A binder at this site on the SWIRM domain of the rice SWI/SNF complex subunit SWI3C homolog had to meet mixed chemistry: hydrophobic side chains lay among acidic, basic and amide groups, spread over helices and loops. The binder was an antibody Fv. Structures and outcomes alike came from computational prediction, with nothing measured in an assay.

Target: HVVPKHSDWFSPGIVHRLERQVVPQFFSGKSPGNTPEKYMLLRNKVIAKYLENPSKRLAFAECQGLVANTAELYDLSRIVRFLDTWGIINYLASGSVHRG

Starting design: VH: QITLKESGPTLVKPTQTLTLTCTFSGFSLDTRWVSVSWIRQPPGKALEWLALIKYDDEKHNNPSLKSRLTVTKDTSKNQVVLTMTNMDPVDTATYYCARSRLTYKFDYWGQGTLVTVSS VL: DIQMTQSPSSLSTSVGDRVTITCRASQGIFGMLAWYQQKPGKAPKLLIYELDTLYSGVASRFSGSGSGTDFTFTISSLQPEDVATYFCQQHKSFPLTFGQGTKLEIK

Numbering runs sequentially along each chain. HC and LC mark the binder's heavy and light chains, and unmarked residues are the target's.

At the start, HC Trp33 and HC Leu102 shared a largely hydrophobic patch comprising Phe10, Pro12, Asn44, Ile47, Ala48 and Leu51. Salt bridges joined HC Arg32 to Asp8 and LC Asp52 to Lys45. This design served as the current lead until a mutant surpassed it.

The predicted grip of the LC Phe30Tyr mutant neither tightened nor loosened. Either ring at this CDR-L1 position rested against Glu37, and the added hydroxyl found no hydrogen-bond partner on the target.

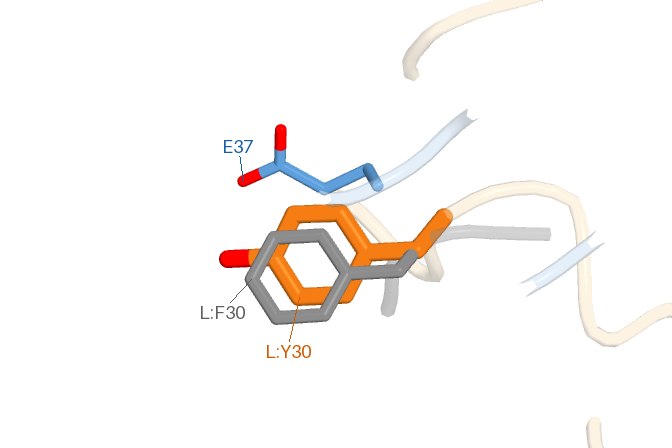
LC Phe30Tyr beside Glu37, with the old side chain gray, the new one orange and target residues blue. Only one of the repeated predictions is pictured each time, with dashes for its possible hydrogen bonds; only those that persist from model to model count as bonds in the text.

Pairing HC Arg101Ile with LC Phe30Ser left predicted affinity as it was. In CDR-H3, isoleucine took over arginine's contact with Leu51, while the small serine only grazed Glu37 and Leu41. Neither substitution was kept.

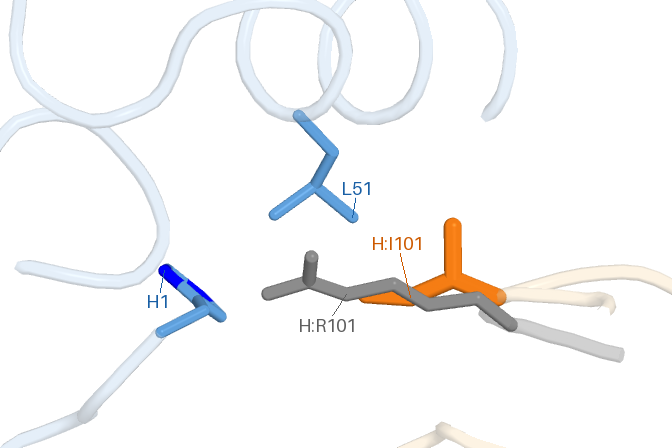
HC Arg101Ile with His1 and Leu51.

With HC Leu102Tyr, the target was expected to be held more tightly. This CDR-H3 residue retained Pro12, Asn44, Ile47 and Ala48, reached Phe10 and Leu51 too, and hydrogen-bonded to Asn44. The broad ring probably covered the patch more fully than leucine could. This mutant became the current lead.

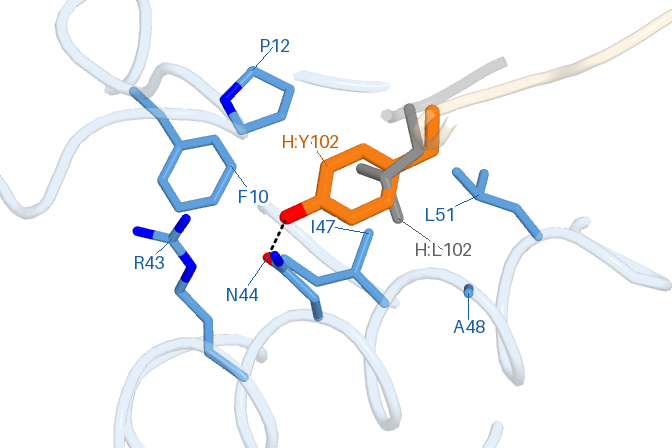
HC Leu102Tyr among Phe10, Pro12, Asn44, Ile47, Ala48 and Leu51.

Carrying HC Tyr102Phe and LC Thr53Val, the binder formed a stronger modelled interaction than the current lead. Phenylalanine gave up the hydrogen bond but preserved the ring's packing. In CDR-L2, valine settled against Lys45 and Leu66, which threonine had only brushed. Each substitution removed a hydroxyl, perhaps lowering the cost of shedding water, but their contributions could not be separated. Both were carried forward.

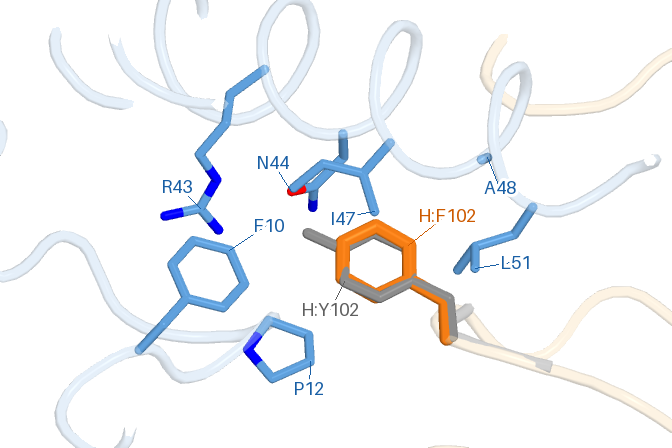
HC Tyr102Phe among Phe10, Pro12, Asn44, Ile47, Ala48 and Leu51.

On this new background, the LC Phe30Tyr mutant was predicted to bind about as strongly as the current lead. Its ring again lay against Glu37 alone, and phenylalanine stayed.

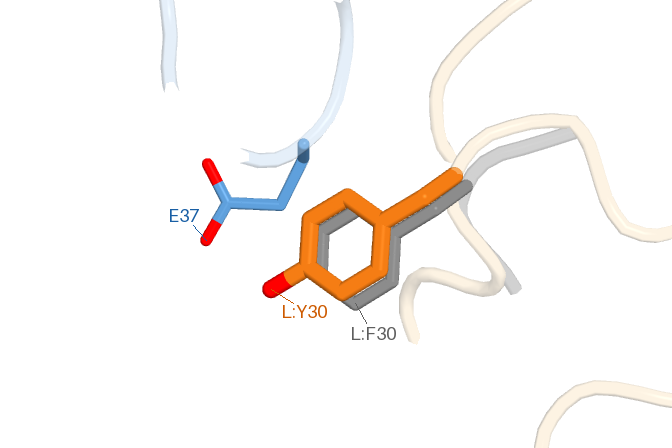
LC Phe30Tyr next to Glu37.

Together, HC Glu58Lys and LC Phe30Tyr were neutral for computed affinity. HC position 58, in CDR-H2, made no lasting target contact with either charge, and the tyrosine simply preserved the Glu37 contact.

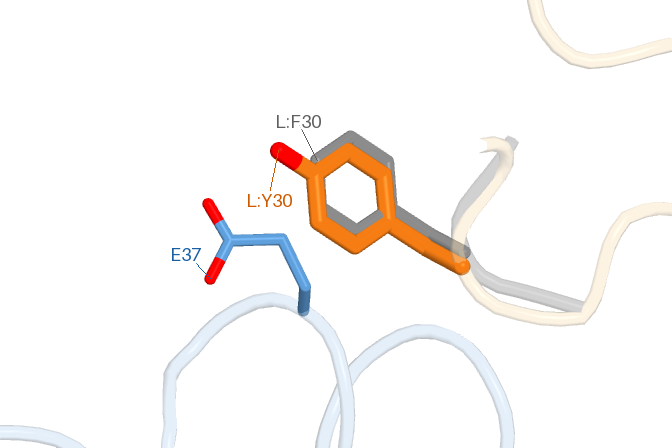
LC Phe30Tyr and the target's Glu37.

The modelled grip of the mutant combining HC Asp30Ser, HC Phe102Leu and LC Val53Thr loosened sharply. Leucine fell short of Phe10 and Leu51, threonine drew back from Lys45 and Leu66, and HC Trp33 also lost Leu51. HC position 30 had no stable contact either way, so the two reversions were the likelier cause.

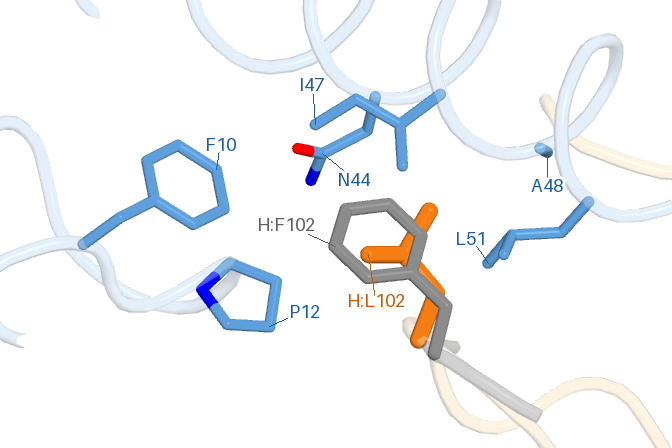
HC Phe102Leu with Phe10, Pro12, Asn44, Ile47, Ala48 and Leu51.

HC Trp33Phe with HC Arg101Thr greatly weakened predicted affinity. The smaller CDR-H1 ring kept Phe10 and Pro12 but lost Leu51, while threonine lost His1 and scarcely reached Leu51. Shrinking both side chains probably left Leu51 poorly covered, though neither could be blamed alone.

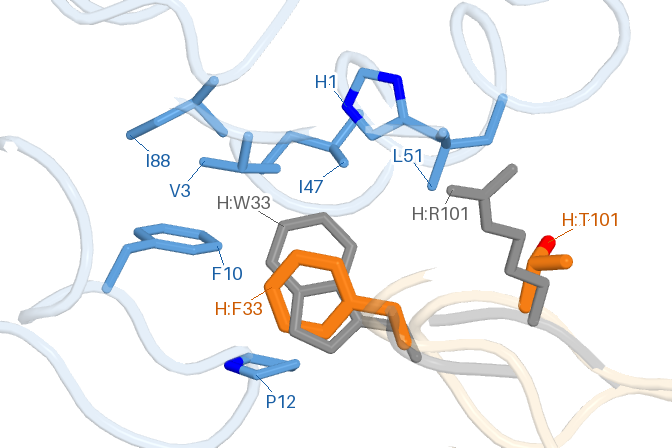
HC Trp33Phe and HC Arg101Thr near His1, Phe10, Pro12 and Leu51.

With HC Asp30Ser alone, the target was expected to be held equally tightly. Neither residue at this CDR-H1 position engaged the target steadily. That supported attributing the earlier triple mutant's loss to its two reversions.

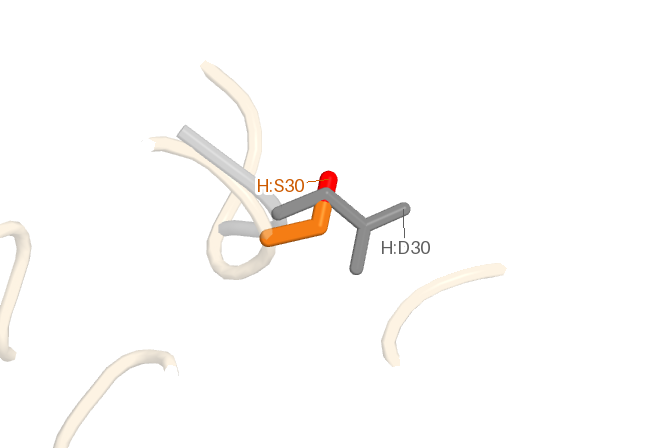
HC Asp30Ser, with no target residue near enough to be drawn.

Carrying HC Arg101Tyr, HC Phe102Leu and LC Val53Thr, the binder formed a far weaker predicted interaction than the current lead. Tyrosine held Leu51 but not His1. Leucine reached Leu51 this time yet missed Phe10 and Asn44, and threonine again only skimmed Lys45 and Leu66. A ring at the neighbouring position apparently could not make up for the reversions.

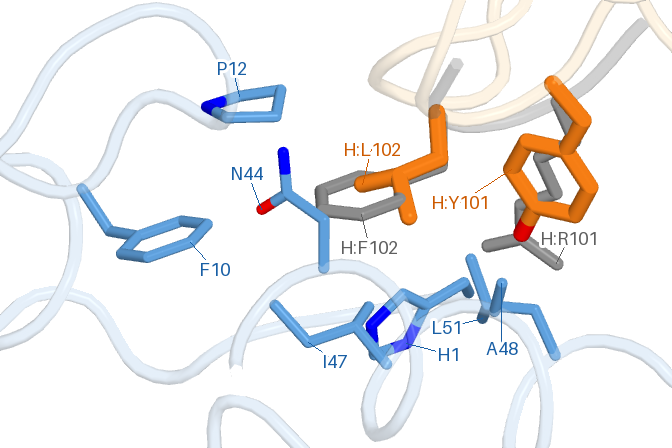
HC Phe102Leu and HC Arg101Tyr near His1, Phe10, Asn44 and Leu51.

The mutant bearing HC Trp33Ile, LC Tyr49Leu and LC Tyr55Met was predicted to bind much less strongly. Isoleucine touched His1 and Leu51 but left Phe10 and Pro12. LC Leu49 lacked tyrosine's hydrogen bonds to Glu52 and the Lys49 backbone, and LC Met55 hardly met Glu52. Both chains lost contacts, so the damage may have been shared.

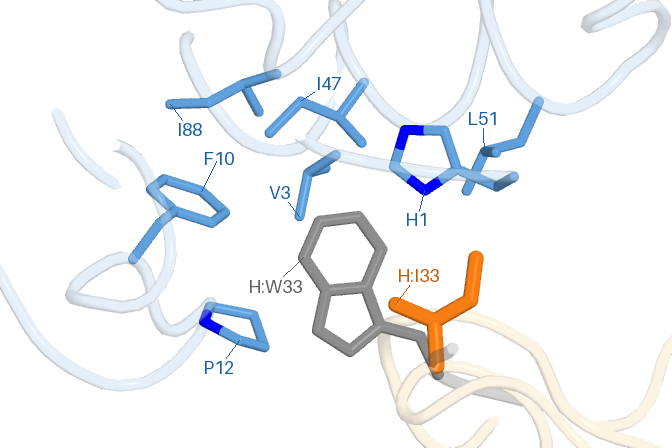
HC Trp33Ile near His1, Phe10, Pro12 and Leu51.

The HC Phe102Thr substitution severely reduced computed affinity. Threonine retained only Pro12 and Ile47, abandoning Phe10, Asn44, Ala48 and Leu51. This single change isolated the position's importance: a short, polar side chain seemed unable to span the hydrophobic patch.

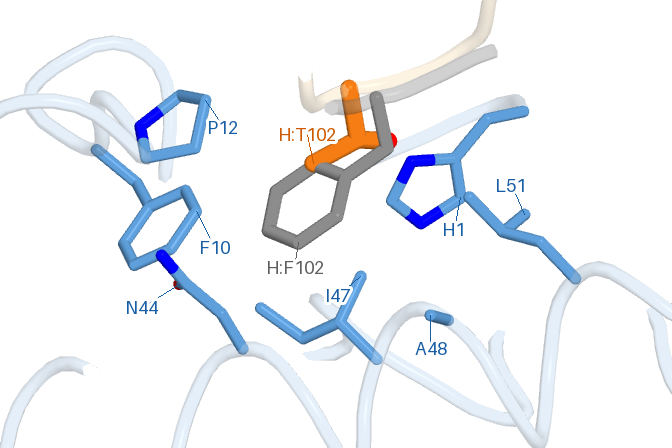
HC Phe102Thr with Phe10, Pro12, Asn44, Ile47, Ala48 and Leu51.

The predicted grip of the LC Phe30Ser mutant was essentially unchanged. Serine still touched Glu37, suggesting that a ring offered little beside this acidic residue. The current lead stood.

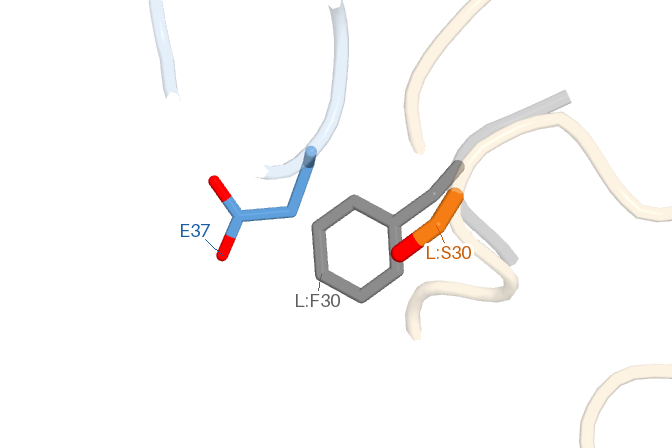
LC Phe30Ser beside Glu37.

HC Arg101Gln left modelled affinity where it was. Glutamine kept Leu51 and released His1, which HC Trp33 picked up. The positive charge therefore looked dispensable, although arginine was retained.

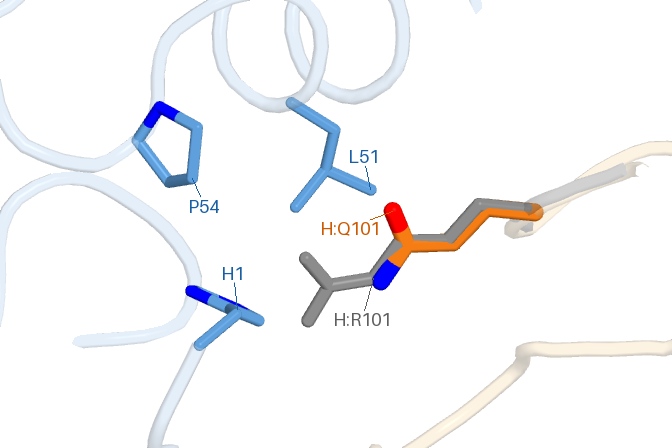
HC Arg101Gln with His1, Leu51 and Pro54.

With HC Val34Ala, LC Met32Gln and LC Tyr55Arg, the target was expected to be held slightly more tightly. HC position 34 had no steady contact, glutamine grazed Met40 and Leu41, and arginine only brushed Glu52, where tyrosine had packed. Elsewhere, HC Arg32 gained a hydrogen bond to the Phe10 backbone, but neutral mutants had shown that too. The contacts did not explain this small gain. All three substitutions entered the current lead.

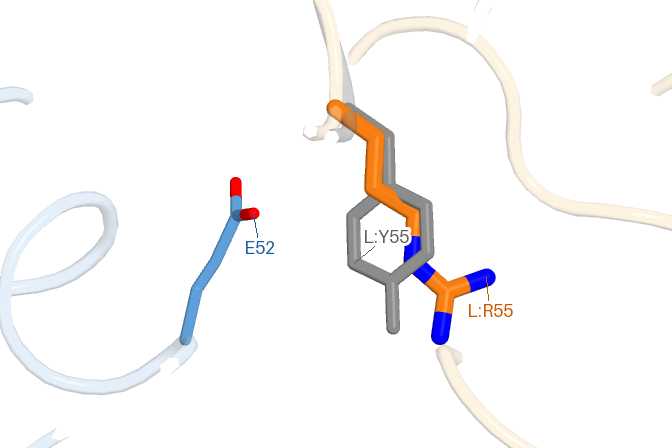
LC Tyr55Arg beside Glu52.

Carrying LC Tyr49Leu, the binder formed a weaker computed interaction than the current lead. This framework tyrosine had lain against Ala48 and Glu52 and hydrogen-bonded to the latter, whereas leucine scarcely reached either. Tyrosine's length and its hydroxyl, a good donor to a carboxylate, probably suited this spot.

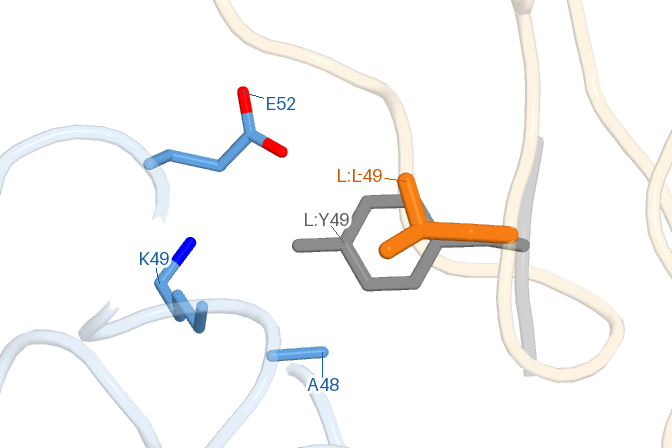
LC Tyr49Leu with Ala48, Lys49 and Glu52.

The mutant with HC Ala34Val and LC Arg55Tyr was predicted to bind about as strongly as the current lead. Valine made no lasting contact, and tyrosine regained its packing against Glu52. These reversions, which were not kept, hinted that LC Met32Gln lay behind the earlier gain, but that gain was too slight to assign confidently.

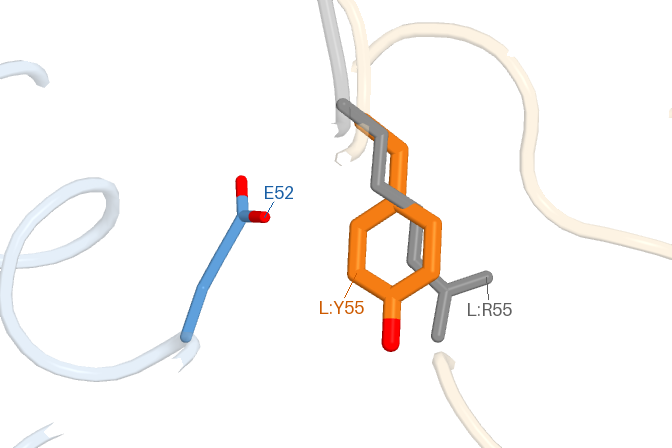
LC Arg55Tyr beside Glu52.

The LC Ser56Arg substitution was neutral for predicted affinity. This CDR-L2 position kept its backbone hydrogen bond to Glu52 and lost the one from serine's side chain. Arginine formed no salt bridge in return, and serine stayed.

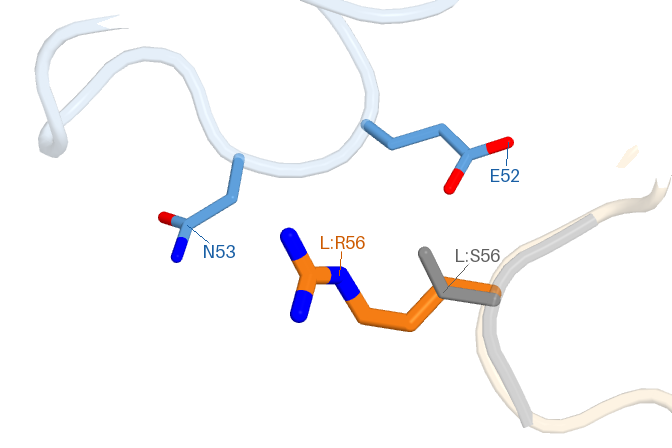
LC Ser56Arg with Glu52 and Asn53.

The best design carried HC Val34Ala, HC Leu102Phe, LC Met32Gln, LC Thr53Val and LC Tyr55Arg. Its interface was modelled with confidence, and it was predicted to bind far more strongly than the starting design.

Final design: VH: QITLKESGPTLVKPTQTLTLTCTFSGFSLDTRWASVSWIRQPPGKALEWLALIKYDDEKHNNPSLKSRLTVTKDTSKNQVVLTMTNMDPVDTATYYCARSRFTYKFDYWGQGTLVTVSS VL: DIQMTQSPSSLSTSVGDRVTITCRASQGIFGQLAWYQQKPGKAPKLLIYELDVLRSGVASRFSGSGSGTDFTFTISSLQPEDVATYFCQQHKSFPLTFGQGTKLEIK

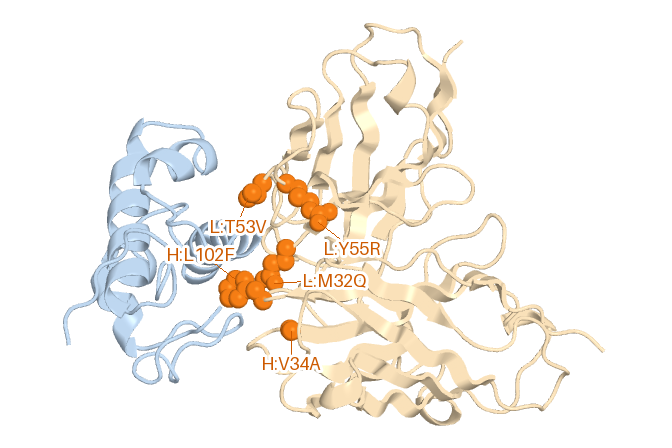
The whole final complex, with the target pale blue, the binder pale orange and side chains that differ from the start as orange spheres.

Above all, the predictions favored an aromatic ring at HC 102, spanning the patch from Phe10 and Pro12 to Leu51, with no need for a hydrogen bond to Asn44. They also favored tyrosine at LC 49, facing Ala48 and Glu52. Tryptophan at HC 33 and nonpolar valine at LC 53, against Lys45 and Leu66, looked worth keeping, although both were tested only in combinations. The salt bridge from LC Asp52 to Lys45 was present in both the starting and final designs but was never probed.

LC 30, LC 55, LC 56, HC 30 and HC 58 tolerated change, as did HC 101 when glutamine or isoleucine maintained contact with Leu51. Adding positive charge near Glu52 brought no clear benefit. The predictions argued most strongly against trading the large aromatic side chains at HC 102, LC 49 and probably HC 33 for smaller ones.